# Side-chain recognition between a nanobody and a YcfA family protein

The target was a small protein of the YcfA family, and the binder a 118-residue nanobody (VHH).

Target sequence: MKLPVLKAKDVIATLEKLGFQVDHVTGSHYIMRHPDGRRAVVPCHANKDVKQGVLRSIIRQAGINLEEFKKLV

Starting nanobody: QVQLQESGGGLVQAGGSLRLSCTTSGFTINDLIVSWFRQAPGEEREFVGRIFFRVDSTRYADSVKGRFTISRDNAKNTFYLQMNSLKTEDTAVYYCAAKDLRTRRVYWGQGTQVTVSS

Numbering runs sequentially along each chain, without an antibody scheme. The target's site spanned a helix bearing K9, I12, A13 and E16, strands bearing V22 to V25, Y30 and R33, and loop residues G27 and C44. Nothing here was measured; every structure and every effect on binding was predicted.

At the start, the nanobody's CDR2 loop lay against the target's helix and Y30, CDR3 followed the target's V22 to V25 strand, and CDR1 touched target V22. Each mutant was made from the best design so far, and its mutations were kept only where stated.

## I33P and K99R

The I33P/K99R mutant, modelled with the target, was seemingly a weaker binder than the start. Binder I33 had rested against target V22, while binder K99 had hydrogen-bonded to the backbone of target V22 and D23. The mutant could not be placed reliably. Proline may have distorted CDR1, or arginine may have fitted poorly where lysine's compact amino group had been.

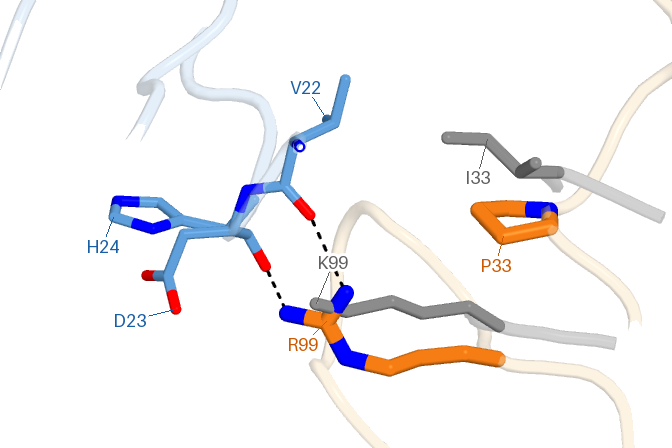
K99R and I33P are shown with old side chains in gray, new ones in orange, and target V22, D23 and H24 in blue. Dashes in these pictures mark polar contacts in a single prediction; the text goes by what most predictions agree on, which may be fewer bonds.

## D56E

Once D56E was made, the nanobody was expected to grip the target about as tightly as before. Either acid only grazed target K9, so the extra methylene apparently added little.

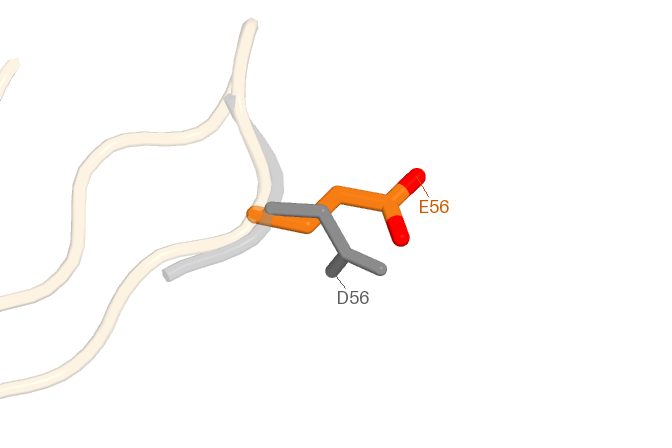
D56E is shown, with no target residue near enough to draw.

## V55L

Next to the starting design, the V55L mutant was predicted to bind better, and it became the best design so far. Valine had contacted target K9, I12 and Y30; leucine kept K9 and Y30. Elsewhere, binder R59 gained contact with target A13, and binder L101 left target Y30. The longer hydrophobic side chain may have seated CDR2 more favorably against the helix.

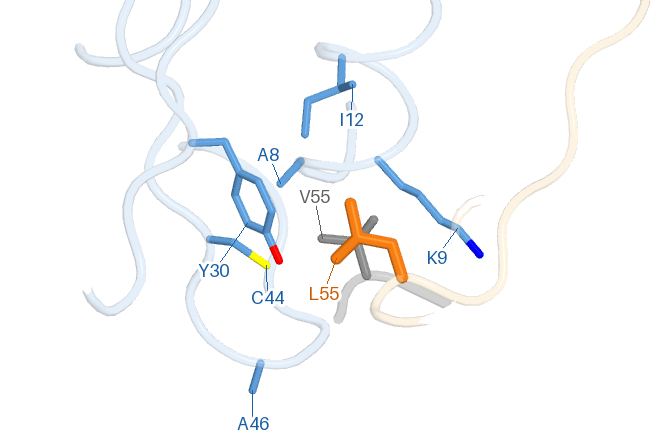
V55L is shown among target residues including K9, I12, Y30 and C44.

## F52N and R54L

The F52N/R54L mutant's computed affinity was lower than that of the best design so far. Binder F52 had covered target I12, V22 and Y30, whereas asparagine hydrogen-bonded to target E16. Binder position 54 moved from target V25 to K9 and Y30. The nanobody shifted, making new contacts but losing others, including the salt bridge from its R50 to target E16. A polar group over a hydrophobic patch was a plausible cost, although neither mutation was tested alone.

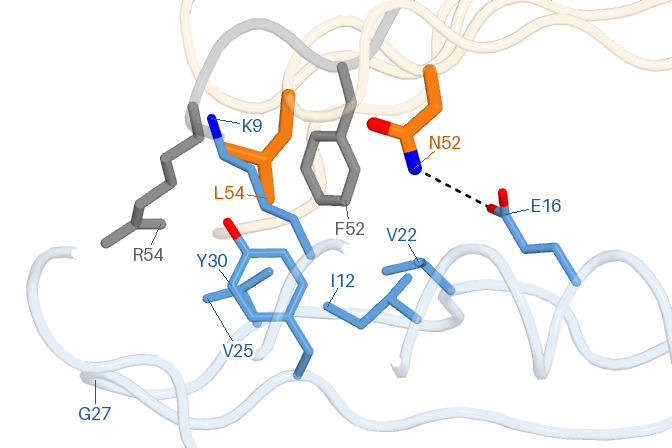
F52N and R54L are shown with target residues including I12, E16, V22 and Y30.

## R50N and R104N

Modelled in complex, the R50N/R104N mutant appeared a far weaker binder than the best design so far. Binder R50 and R104 had formed salt bridges with target E16 and D23, respectively. No dependable binding geometry emerged, probably because short, neutral asparagines could replace neither the reach nor the charge.

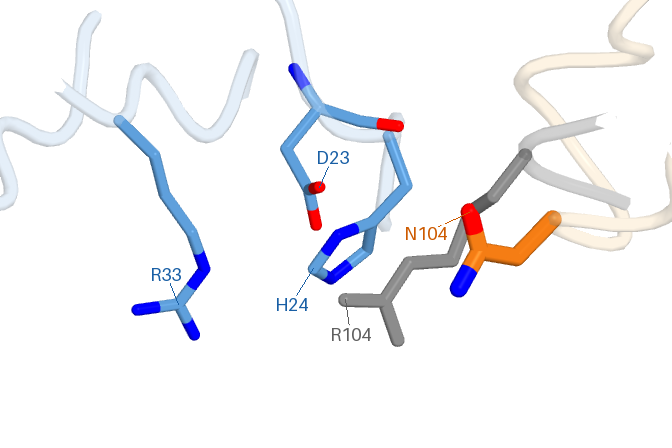
R104N is shown beside target D23, H24 and R33.

## R54I and R104Q

With R54I and R104Q in place, the nanobody was predicted to hold the target more loosely than the best design so far. Binder R54 had leaned on target V25, while isoleucine merely brushed target Y30. Binder Q104 touched target D23 and hydrogen-bonded to H24, but the salt bridge was gone. Neutral contacts may have been a poor substitute for it, though R54I could also have contributed.

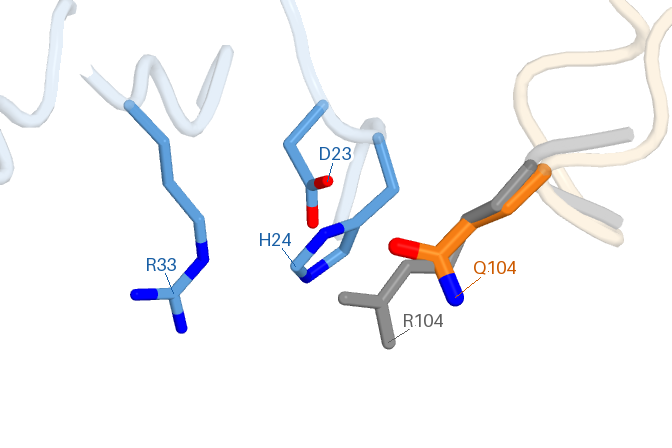
R104Q is shown beside target D23, H24 and R33.

## R50K and R104H

Beside the best design so far, the R50K/R104H mutant bound worse in the model. Lysine preserved the salt bridge to target E16. Histidine, short and usually neutral, stayed against target H24 but lost the bridge to D23. Binder R54 gained a hydrogen bond to the backbone of target G27, while binder F52 left target I12 and Y30, and binder R59 fitted less closely against E16. Keeping the charge at position 50 was apparently not enough.

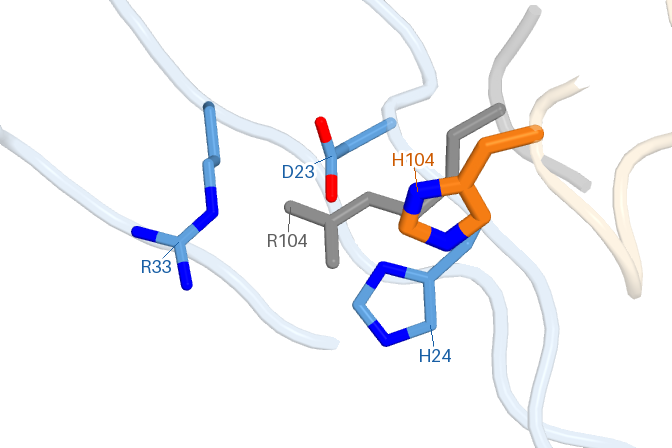
R104H is shown beside target D23, H24 and R33.

## L55I and K99Y

The L55I/K99Y mutant's predicted affinity was far below that of the best design so far. Binder L55 had contacted target K9 and Y30, and binder K99 the strand backbone, but the mutant found no convincing position. Tyrosine probably could not reproduce lysine's hydrogen bonds; the altered branching at position 55 was not assessed separately.

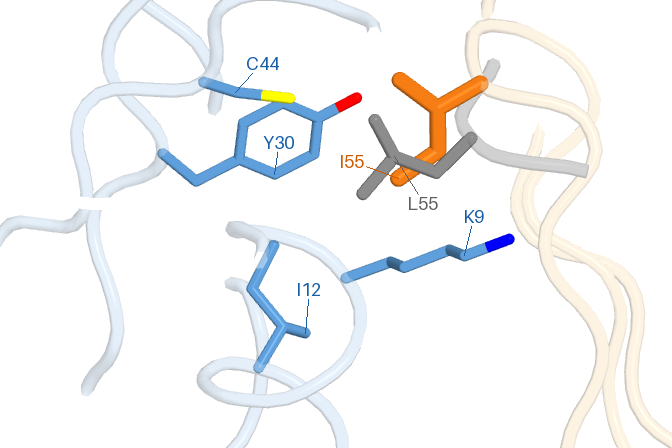
L55I is shown with target K9, I12, Y30 and C44.

## L101I and R102S

The L101I/R102S mutant, as modelled, was seemingly a stronger binder than the best design so far, and both mutations were carried forward. Binder residue 101 kept its backbone-to-backbone hydrogen bond with target V25, while its side chain moved from target V22 to V25. Isoleucine favors extended backbones and may have suited this pairing. Binder residue 102 made no lasting contact in either form, although an indirect effect remained possible.

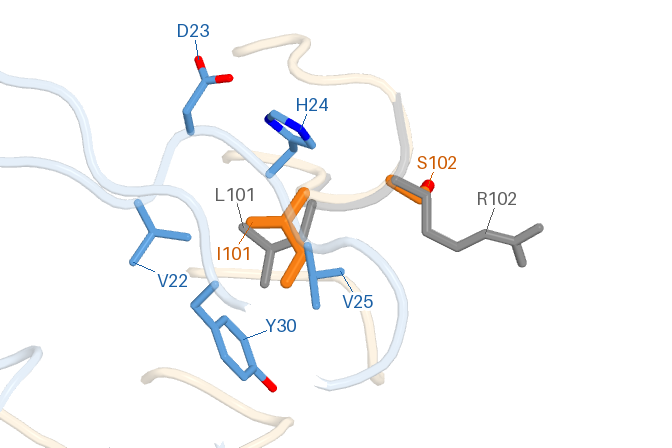
L101I and R102S are shown with target V22 to V25 and Y30.

## R50Y and K99H

Once R50Y and K99H were made, the expected grip was far looser than that of the best design so far. Binder R50 had paired with target E16, and binder K99 with the backbone of target V22 and D23. The mutant's placement was uncertain, suggesting that largely uncharged rings could not stand in for these flexible cations.

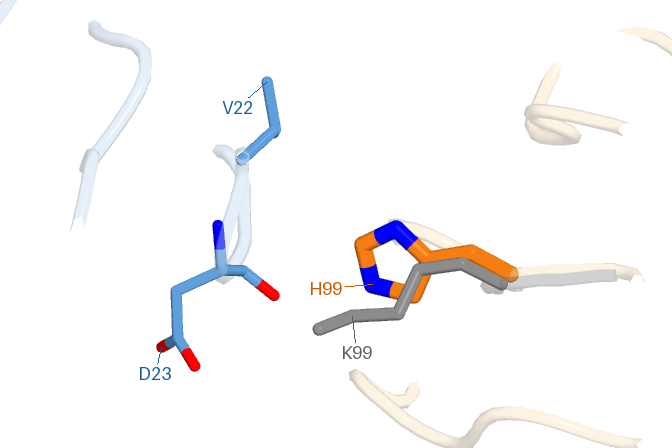
K99H, laid onto the earlier design's pose, is shown with target V22 and D23.

## R54Y and D56M

Compared with the best design so far, the R54Y/D56M mutant was predicted to bind far worse. Binder R54 had lain against target V25 and Y30, and binder D56 had only skimmed target K9. No trustworthy complex resulted, and these modest contacts did not explain so large a loss.

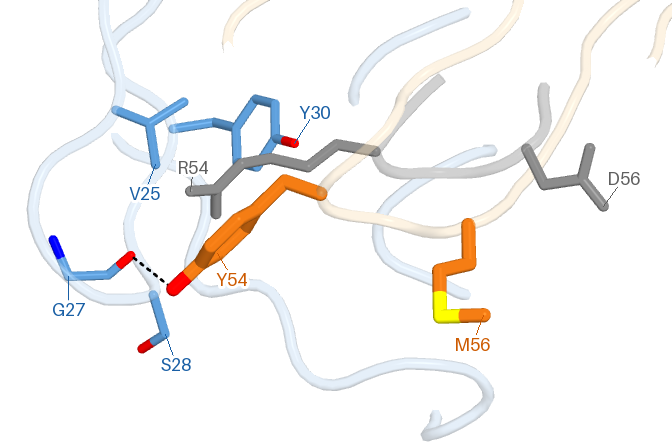
R54Y and D56M are shown with target V25, G27, S28 and Y30.

## K99Y and R104G

The computed affinity of the K99Y/R104G mutant was much lower than that of the best design so far. Both original residues had engaged target D23, lysine at its backbone and arginine at its carboxylate. The mutant had no well-defined placement, plausibly because CDR3 had lost both holds on the strand.

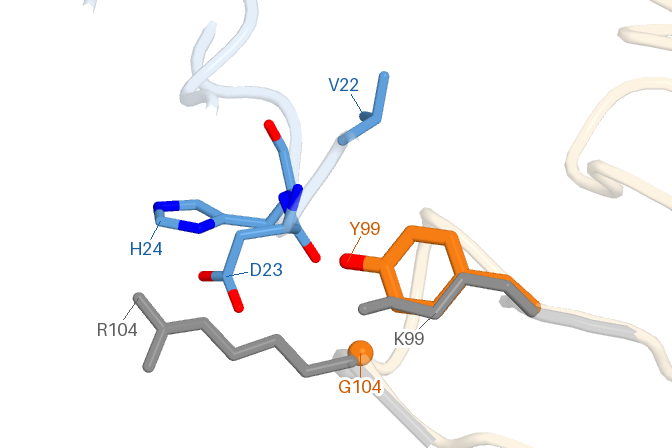
K99Y and R104G, laid onto the earlier design's pose, are shown with target V22, D23 and H24.

## R54I and R104H

Modelled with the target, the R54I/R104H mutant seemed a far weaker binder than the best design so far. Binder R54 had contacted target V25 and Y30, and binder R104 target D23 and H24. The new contacts could not be established. Loss of the D23 salt bridge was again a candidate cause, here alongside a change in CDR2.

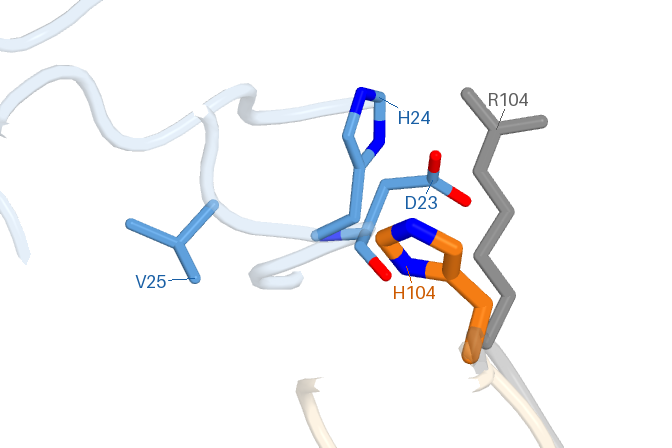
R104H, laid onto the earlier design's pose, is shown with target D23, H24 and V25.

## R54I and K99Y

After R54I and K99Y, the nanobody was expected to grip far more loosely than the best design so far. The mutations replaced the arginine beside target V25 and Y30 and the lysine bonded to the target's backbone, leaving no credible arrangement. Every mutant containing K99Y fared similarly, which implicated the lysine without isolating it.

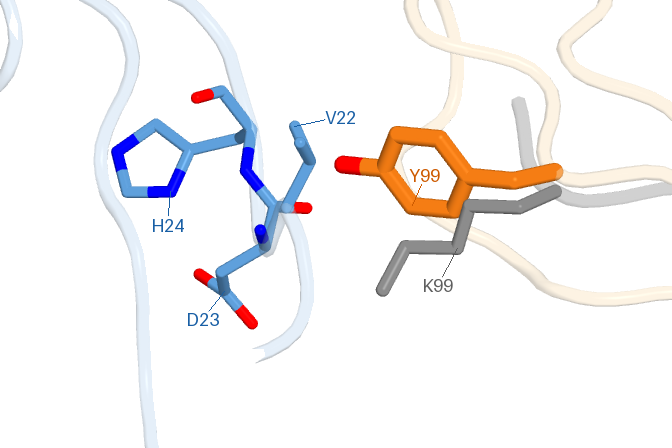
K99Y, laid onto the earlier design's pose, is shown with target V22, D23 and H24.

## S57T and I101L

Next to the best design so far, the S57T/I101L mutant was predicted to bind about equally well, and it was not kept. Threonine, like serine, met target K9, while leucine returned from target V25 to V22. Binder R54 gained a hydrogen bond to target Y30, and binder K99 lost one to the backbone of target V22. These changes may have cancelled, and the tie cautioned against crediting L101I alone for the earlier gain.

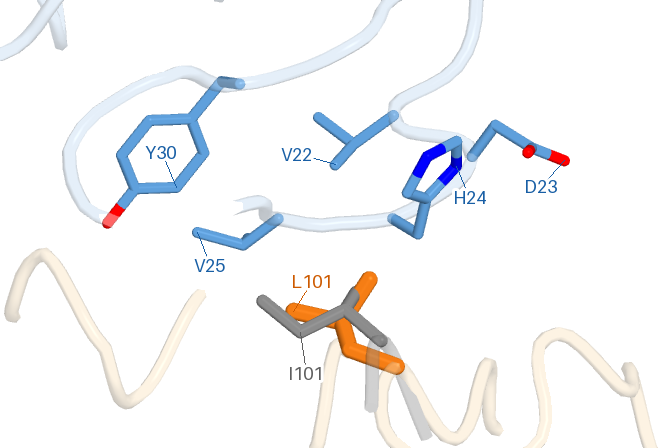
I101L is shown with target V22 to V25 and Y30.

## F52I and S102R

The F52I/S102R mutant's predicted affinity was higher than that of the best design so far, and both mutations were kept. Isoleucine only lightly touched target I12, V22 and Y30, where phenylalanine had sat firmly, and binder residue 102 still lacked a steady partner. Binder R54 gained a hydrogen bond to the backbone of target G27, and binder R104 settled against target D23. A smaller hydrophobic residue may have let the loops adjust, but the two mutations' effects could not be separated.

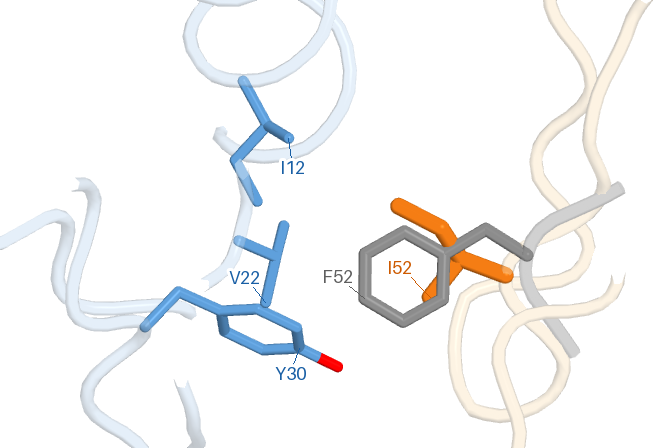
F52I is shown with target I12, V22 and Y30.

## The resulting design

The last mutant was the best overall. It differed from the start by F52I, V55L and L101I, position 102 having returned to arginine. It was predicted to bind far better than the start, with a confidently modelled interface.

Final nanobody: QVQLQESGGGLVQAGGSLRLSCTTSGFTINDLIVSWFRQAPGEEREFVGRIIFRLDSTRYADSVKGRFTISRDNAKNTFYLQMNSLKTEDTAVYYCAAKDIRTRRVYWGQGTQVTVSS

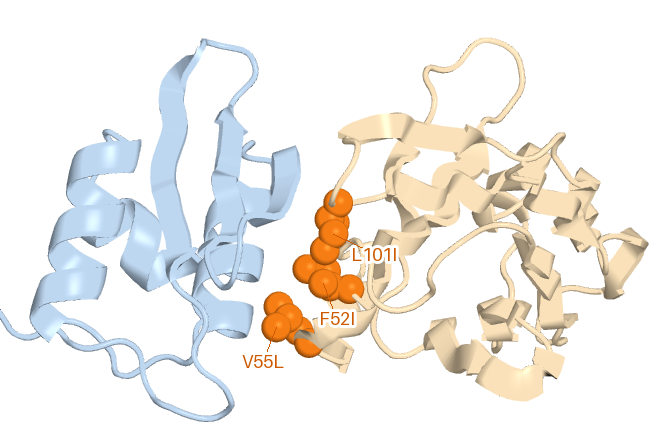
The final complex is shown with the target pale blue, the binder pale orange, and the side chains changed by F52I, V55L and L101I as orange spheres.

## What the target wants from a binder

The predictions favored long, positively charged side chains at the polar sites: binder R50 and R59 against target E16, binder R104 against target D23, and binder K99 against the backbone of target V22 and D23. Around these they favored aliphatic residues: binder I33 on target V22, I52 lightly over the hydrophobic patch, L55 on target K9 and Y30, and isoleucine or leucine at 101 beside the strand. Of the gains, only that from V55L was isolated. Conservative changes at binder positions 56 and 57 appeared tolerated.

The predictions argued against replacing binder R50, R54, K99 or R104, particularly with neutral or aromatic residues, and against proline at 33 or asparagine at 52. Each of these warnings rested on paired mutations, so the cost of any single change remained an inference.